# Designing a minibinder for a Vibrio winged helix-turn-helix protein

The target is a winged helix-turn-helix domain-containing protein from Vibrio.

Target sequence: MNIVKKNEINKMNTDSLWQLYPLAREQLVNNKTLKAKKLKSTECKALEVLIFNQGKVVSKQELLEQVWGDRVVSDNSVTQCIAQLRVALNDNGKEQKFIKTLPSKGYMLFEGVADLTYSEVENTKKNTPSHTEKKL

Starting minibinder: QFPTLRELYQMAERAFDEYVRNNPDYEELYKLSELSAEERRREFIMNVYYELKLETDYAIAQAQ

Here is the predicted structure of the unmutated complex.
């Protein structure tokens, strides 16, 4: 049970629908089209928390604490954040294809929807010269 | 003392107005989205509405 599988590496780079780059200007990249969307900082942080916990329920309180810390925000802040993330992911609150709401418990991002990387350069074909680094 | 569906929809509309007030760069941030501004507004509102409805339906079931 100690073998790192190639599928996990490929999943991080190519198999998920979306790739989140918090350190490359908080961009969400569609892995199929290679088009990027900029996220607002709170939504980027919320998605980061959901990706880290994919397949598991994250409570509203945990999201509140992780995203806003000790700042005083309205009771609706988590709901509004999730609503905007659904728009960004091409999800919706009726179908809940990618983010599921579990009433009174919290939210879950399904496995395989998005991956997370802390690269400072987004992974698109346009940004990867033919095996030549930009250092020169 | 549970809200009606009409009240839930009105709450969702107010949630969008609050979001835009608190995020003045919202339109610039999503300018290049495939969705129009009206489509983004409609989708946001419906996302909030269905979540509020889901929580309300759960609360009603627990009270019975």
């Amino acid at each position: 049970m100690n073998i790192v599988k190639k599928n996990e590496i490929n999943k991080m780079n190519t198999d998920s629908l979306w790739q989140l780059y918090p350190l490359a200007r908080e961009q969400l990249v569609n892995n199929k089209t290679l088009k990027a969307k900029k996220l607002k900082s709170t939504e980027c942080k919320a998605l980061e928390v959901l990706i880290f916990n994919q397949g598991k329920v994250v409570s509203k309180q945990e999201l509140l604490e992780q995203v806003w810390g000790d700042r005083v925000v309205s009771d609706n802040s988590v709901t509004q954040c999730i609503a905007q993330l659904r728009v960004a992911l091409n999800d919706n609150g009726k179908e809940q294809k990618f983010i599921k709401t579990l009433p009174s418990k919290g939210y879950m991002l399904f496995e395989g929807v998005a991956d997370l990387t802390y690269s400072e350069v987004e992974n698109t074909k346009k940004n990867t010269p033919s095996h030549t680094e930009k250092k020169l | 003392q549970f809200p009606t569906l009409r009240e839930l929809y009105q709450m969702a509309e107010r949630a969008f107005d609050e979001y835009v007030r608190n995020n003045p760069d919202y339109e610039e941030l999503y300018k290049l989205s495939e969705l129009s501004a009206e489509e983004r507004r409609r989708e946001f509102i419906m996302n909030v509405y269905y979540e509020l409805k889901l929580e309300t339906d759960y609360a009603i079931a627990q009270a019975q």

Every structure and binding outcome here is a computational prediction, and none comes from an experiment.

## Binder helix 3 and the target's strands

What does Y30E/E51D do to the starting binder?

Result: The candidate is predicted to bind better and becomes the current lead. In helix 3, the shorter D51 keeps the salt bridge to target R86 and trades a hydrogen bond with Y107 for bonds with Q96 and T101. In helix 2, E30 gives up the tyrosine's contact with target Q84. Elsewhere, the binder's A15 backbone gains a hydrogen bond to target Q80, and binder E55 loses its salt bridge to K60. Neither substitution can be credited alone.

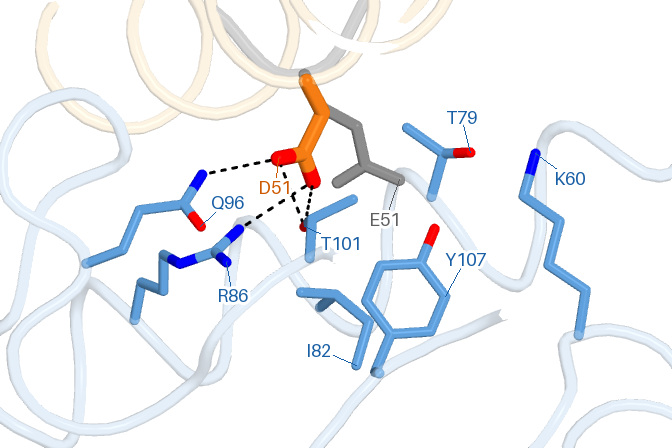
E51D near target R86, Q96, T101 and Y107, with the old side chain in gray, the new one in orange and target residues in blue. Here and below, any dashes link polar atoms that lie close in one sampled model; the text goes by what most predictions agree on, which may be fewer bonds.

How does L54Q, one turn further along helix 3, compare?

Result: Predicted binding is about the same, so L54 stays. Leucine rests against target T101. Glutamine keeps that contact, reaches P103 and hydrogen-bonds to Q96 and the T101 backbone. However, binder D51 loses its own bond to Q96, so the gains may be largely an exchange.

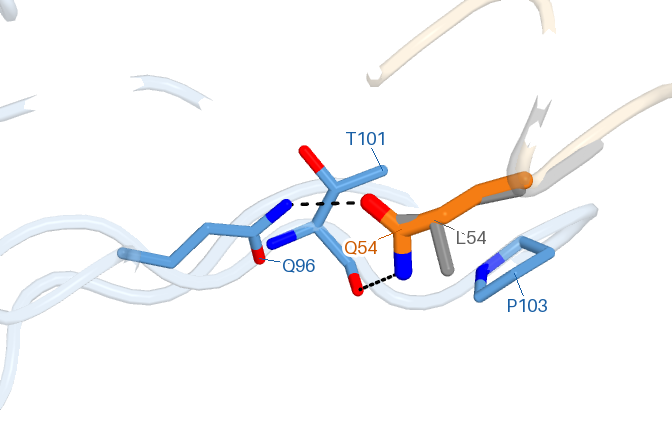
L54Q beside target Q96, T101 and P103.

What happens with L29A/L54F?

Result: This pair comes out behind in the prediction. Binder position 29 only grazes target K38, before and after. The bulkier F54 leaves target T101 for Q96, and D51 loses its hydrogen bond there, although binder E55 regains the K60 salt bridge. The ring may crowd the site, but the alanine could also contribute.

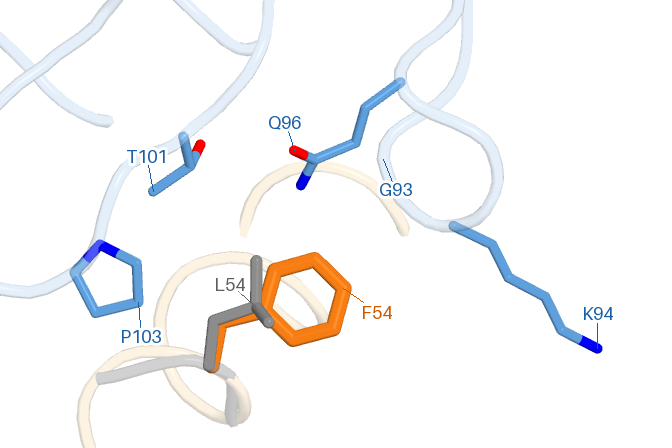
L54F with target Q96, T101 and P103.

## Binder helix 1 and the target's Q80

What is the effect of E18N/E30D?

Result: The candidate is predicted to bind worse. Binder E18 hydrogen-bonds to S74 in a target loop, whereas the shorter, neutral asparagine just brushes Q80. The bond from the binder's A15 backbone to Q80 also disappears. D30 makes only a faint contact with target Q84, where E30 has nothing lasting.

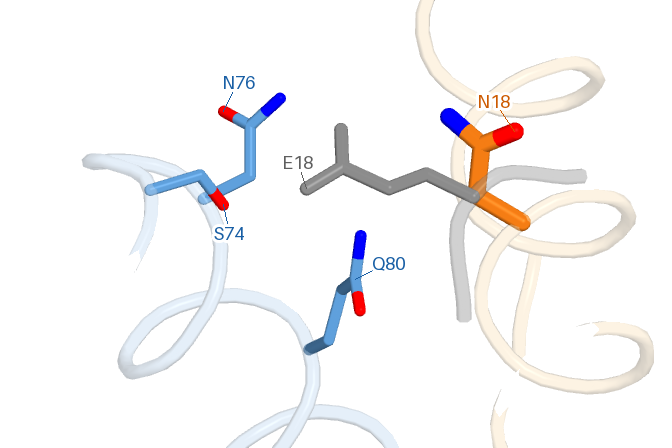
E18N near target S74, N76 and Q80.

And what about E18H alone?

Result: It falls behind the current lead in the prediction. Histidine hydrogen-bonds to target Q80 in place of S74. Hydrogen bonds are evidently not interchangeable in this model, and glutamate's reach or charge may suit the site better.

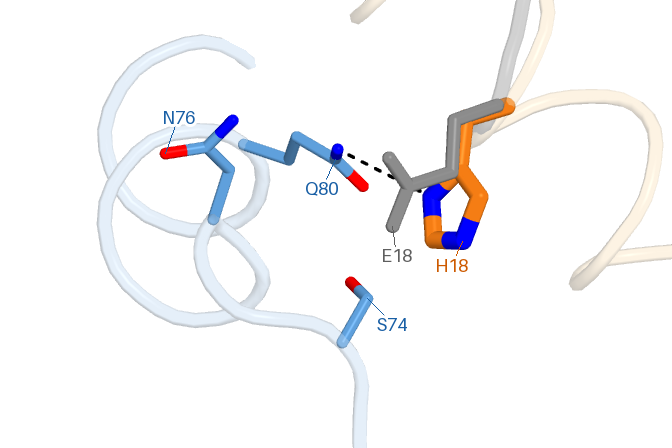
E18H near target S74, N76 and Q80.

How does the neighboring substitution Y19H fare?

Result: It is predicted to bind far worse. Binder Y19 lies against Q80 and Q84 on a target helix while hydrogen-bonding to target E43. Histidine retains only the Q84 contact. The smaller ring probably cannot span these sites as tyrosine and its hydroxyl do.

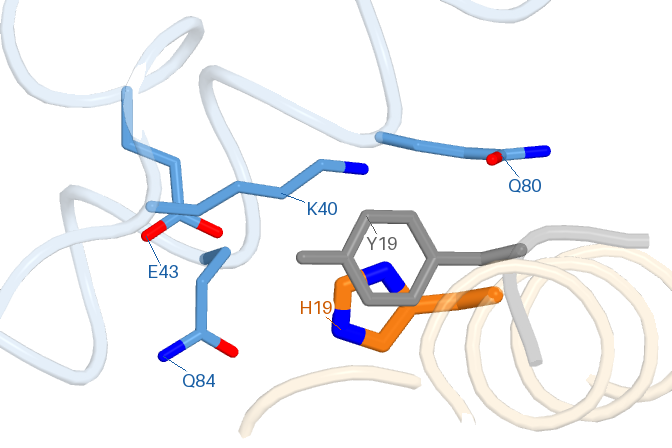
Y19H among target K40, E43, Q80 and Q84.

## Around the target's Q84

What follows from E30Y/V48A?

Result: The prediction is essentially unchanged, and the current lead stays. The restored Y30 lies against target Q84 and hydrogen-bonds to it. In helix 3, alanine reduces valine's packing against target T79 to light touches on T79 and A83. A gain and a loss may be cancelling.

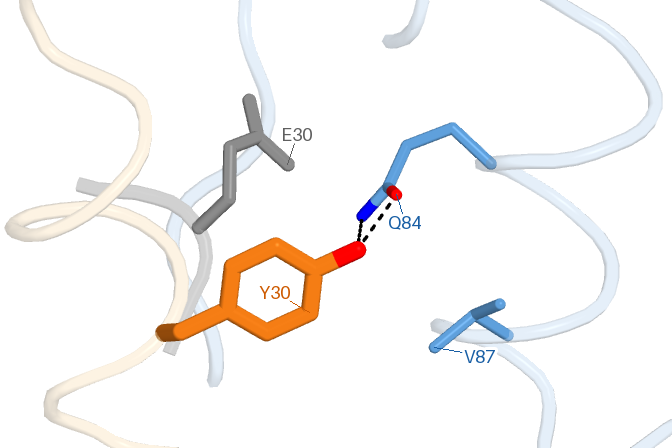
E30Y near target Q84 and V87, with the old binder laid onto the new pose.

Where does Y19L/L54A land?

Result: It comes out far behind in the prediction. The model cannot place this binder reliably, so its new contacts cannot be read. The substitutions remove the tyrosine that meets target E43, Q80 and Q84, and the leucine that covers target T101. Their separate costs are unresolved by this candidate.

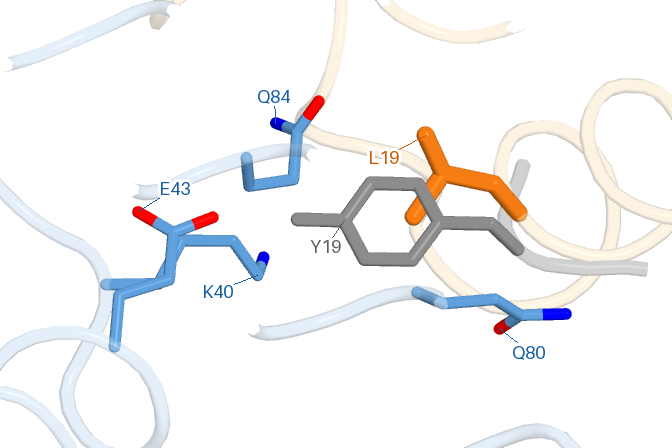
Y19L with target K40, E43, Q80 and Q84.

What does R40F/L54A do?

Result: The pair is predicted to bind worse. Binder R40, in helix 3, has no persistent partner, while phenylalanine settles against target Q84 and V87. Binder L32 also gains contact with target K37. But A54 leaves target T101 and only skims P103, binder Y19 loses Q84, and D51 loses its bond to Q96. The added nonpolar surface seems to come at the expense of existing contacts.

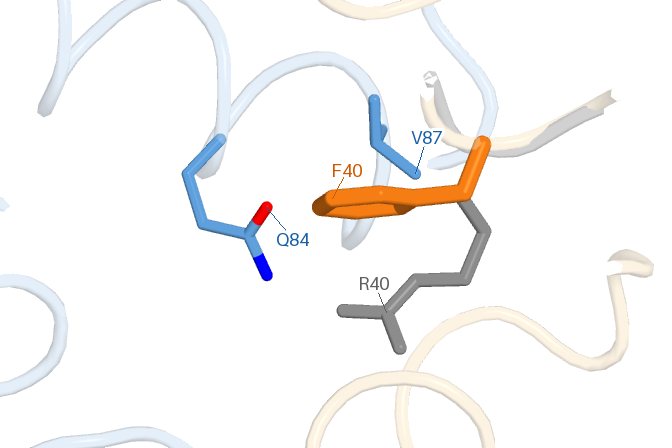
R40F beside target Q84 and V87.

## Binder helix 2 and the target's K38 to K40 stretch

How does E30Y/L32E compare?

Result: It comes out ahead in the prediction and becomes the current lead. Unlike the unengaged E30, Y30 rests against target Q84 and hydrogen-bonds to target E43. In the adjoining binder loop, E32 drops leucine's slight contact with target K37 and finds no regular partner. An acid could suit this lysine-rich neighborhood at a distance, but the two effects are not separated.

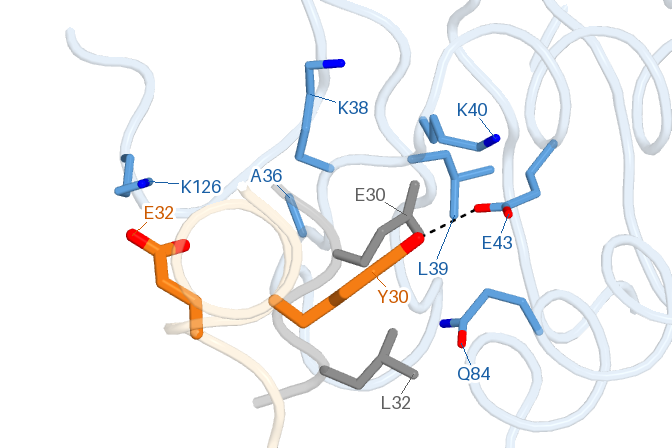
E30Y/L32E near target K38, L39, K40, E43 and Q84.

What changes with L29I?

Result: The binder is predicted to bind better, and I29 joins the current lead. Leucine contacts target K38 and K40, and isoleucine adds L39 between them. Binder Y30 now also nestles against L39 and K40 and hydrogen-bonds to the K40 backbone. The two side chains have the same size, so isoleucine's earlier branching probably lets helix 2 fit this stretch more closely.

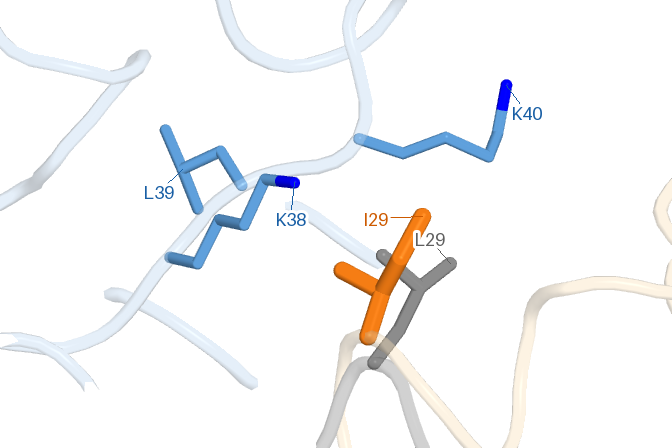
L29I against target K38, L39 and K40.

## The contact face of binder helix 3

What is the outcome of Y50F/D51G?

Result: The prediction puts it behind the current lead. F50 lies against target G93 and K94 just as tyrosine does. G51 loses the salt bridge to target R86 and the hydrogen bonds to Q96 and T101. Glycine also tends to destabilize helices, making it the likelier cause, though it is not tested alone.

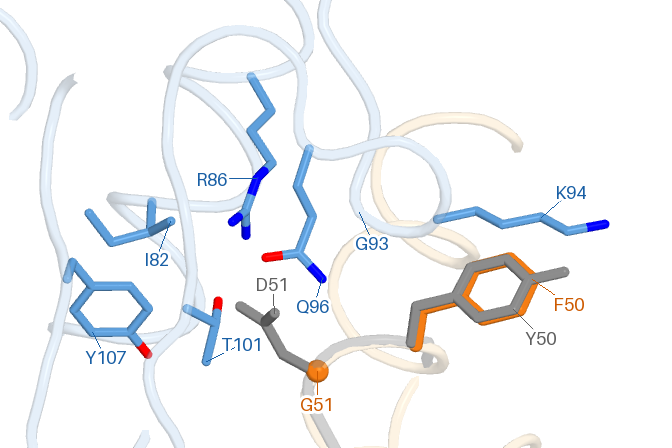
Y50F/D51G near target R86, G93, K94, Q96 and T101.

How about F44I/E55D?

Result: This candidate is predicted to bind worse. Binder F44 covers target Q80, A83 and Q84. Isoleucine exchanges Q80 for V87, while binder V48 picks up Q80. D55 forms a salt bridge with target K60 but gives up glutamate's contact with P103 and its bond to the S104 backbone. Binder I29 and Y30 also lose target L39, and Y30 its K40 backbone bond, suggesting a shift that reaches across the interface.

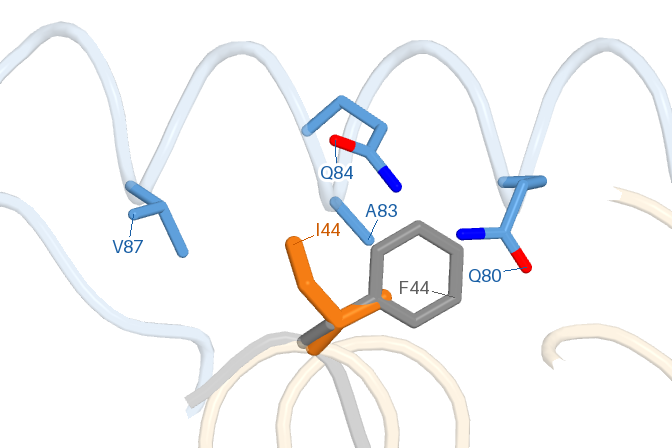
F44I with target Q80, A83, Q84 and V87.

## Binder helices 1 and 2

What does E18S/E32L bring?

Result: It comes out behind in the prediction. The short S18 loses the hydrogen bond to target S74 and only grazes Q80. Binder position 32 has no lasting partner as either residue. The lost bond fits the other replacements of E18, though undoing L32E may matter too.

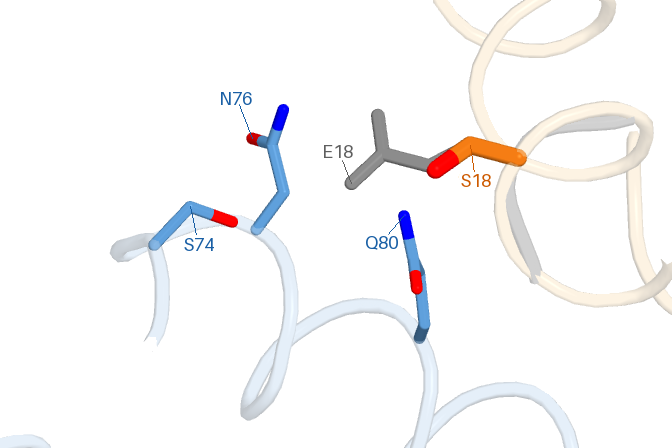
E18S near target S74, N76 and Q80.

How does Y19L fare by itself?

Result: It is predicted to bind far worse. In the current lead, Y19 contacts target K40, E43, Q80 and Q84 and hydrogen-bonds to E43. Leucine keeps only Q84. Binder I29 also loses target K38 and L39, and Y30 loses L39 while gaining a bond to Q84. As with histidine, a smaller side chain appears unable to do the tyrosine's job.

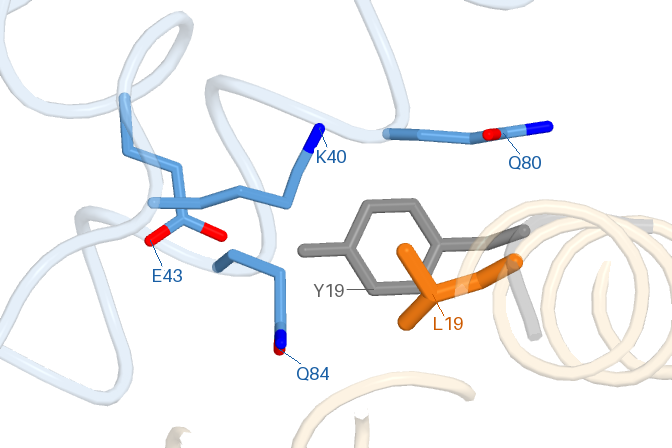
Y19L among target K40, E43, Q80 and Q84.

What happens with the binder substitutions Y30R/E43R?

Result: The pair trails in the prediction. R30 merely brushes target K38 and Q84, losing tyrosine's packing and its bonds to target E43 and the K40 backbone. Binder I29 loses L39 and K40 as well. In helix 3, binder R43 hydrogen-bonds to target N90, where glutamate only skims V87 and N92. That bond apparently cannot offset the losses, and positive charge may be unwelcome near the target's lysines.

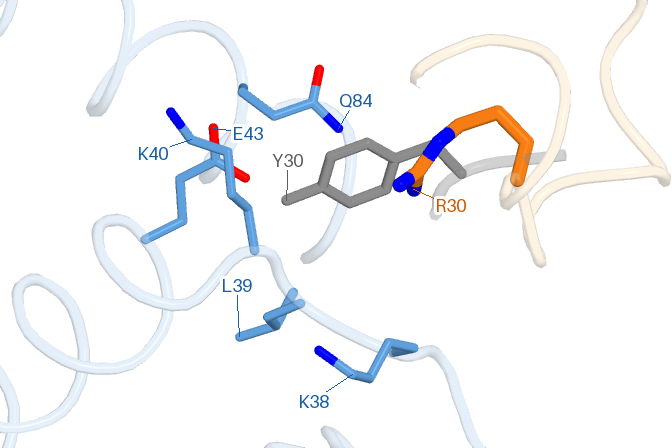
Y30R near target K38, L39, K40, E43 and Q84.

## Binder helices 2 and 3

What does E55K do?

Result: It comes out far behind in the prediction, and the model finds no dependable binding arrangement. Binder E55 sits against target P103 and hydrogen-bonds to the S104 backbone, with K60 close by. Lysine cannot accept a hydrogen bond through its side chain and may repel K60, although there are no reliable new contacts to check this against.

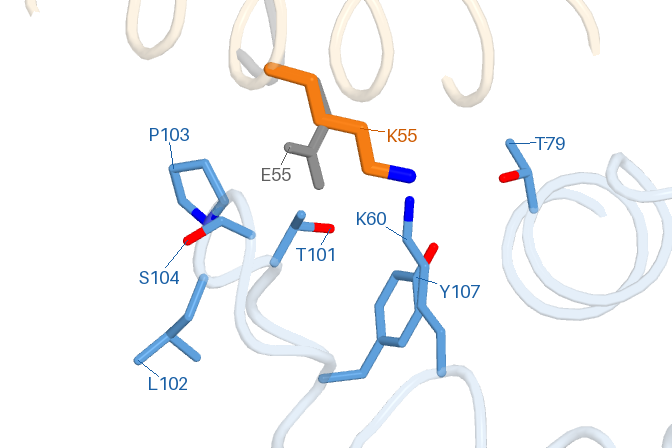
E55K near target K60, P103 and S104, with the variant laid onto the earlier design's pose.

How does I29E/E32G compare?

Result: It is predicted to bind worse. E29 keeps contact with target K40 but loses K38 and L39, and binder Y30 loses its packing and backbone bond at K40. G32 lightly touches target A36 and K37, while binder R40 gains V87. Despite the nearby lysines, E29 forms no salt bridge, hinting that nonpolar fit matters more here than charge. The flexible glycine may also contribute.

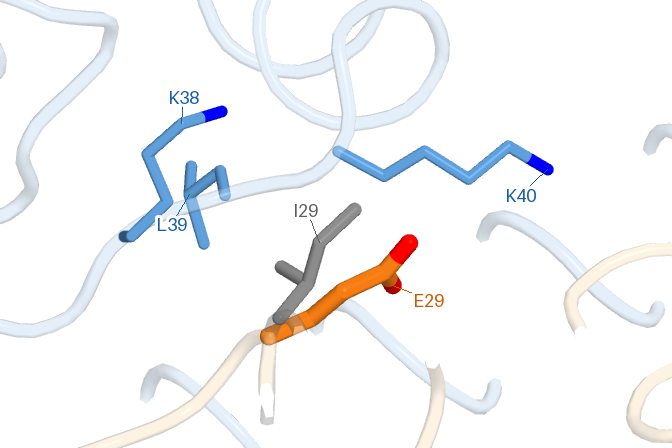
I29E beside target K38, L39 and K40.

What is the effect of D25L/F44Y?

Result: The prediction places it far behind the current lead. In helix 2, L25 loses aspartate's faint contact with target K40. Y44 keeps target A83 and Q84 but loses Q80, and binder Y30 no longer rests against K40. The added hydroxyl may fit poorly, or the lost charge may matter, but these modest contact changes do not explain so large a drop.

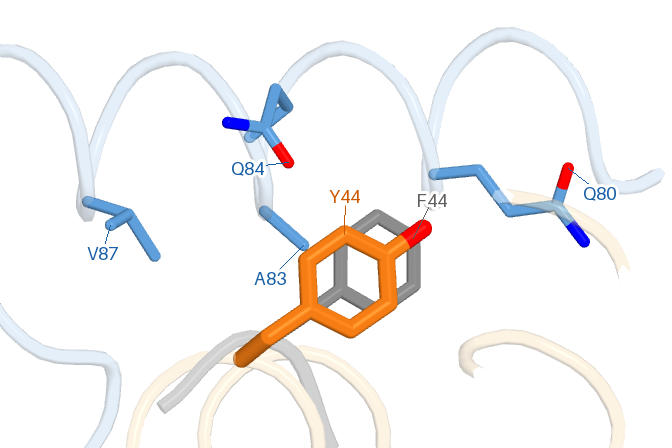
F44Y with target Q80, A83, Q84 and V87.

## The interface as a whole

The best design is the lead established by L29I. It differs from the start by L29I/L32E/E51D, with Y30 restored. It is predicted to bind far better than the starting binder, and its interface is modelled with confidence.

Final sequence: QFPTLRELYQMAERAFDEYVRNNPDYEEIYKESELSAEERRREFIMNVYYDLKLETDYAIAQAQ

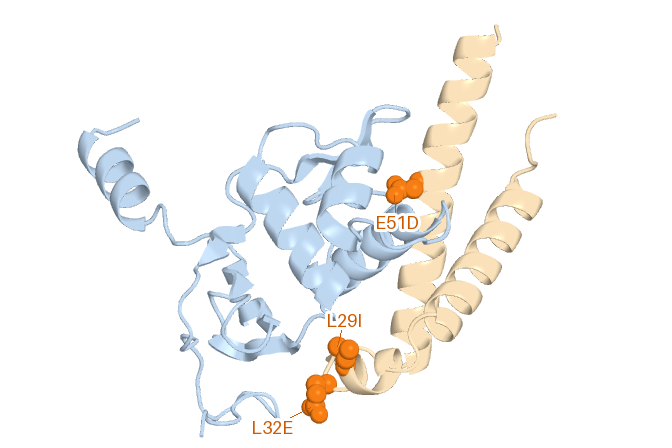
The final complex, with the target in pale blue, the binder in pale orange and side chains that differ from the start as orange spheres.

What does this target want from a binder? In helix 1, the predictions favor tyrosine at position 19, spanning target K40, E43, Q80 and Q84, and glutamate at 18, reaching target S74. In helix 2, they favor isoleucine at 29, fitted against target K38 to K40. Tyrosine at 30 and glutamate at 32 accompany it, though their benefit appears only as a pair.

In helix 3, the predictions favor an acid at 51 facing target R86 and glutamate at 55 beside P103 and S104. Leucine and glutamine do about equally well at 54, over target T101. Phenylalanine at 44 and valine at 48 cover the target helix from T79 to Q84, though their replacements are only tested in pairs. Binder N23, N47 and Y58 make contacts but are never varied, and Y50 is changed only alongside D51.

The clearest things to avoid are histidine or leucine at 19 and lysine at 55, each of which alone carries a large predicted penalty. The predictions also give little reason to chase a salt bridge to target K60, or any new contact that displaces an established one.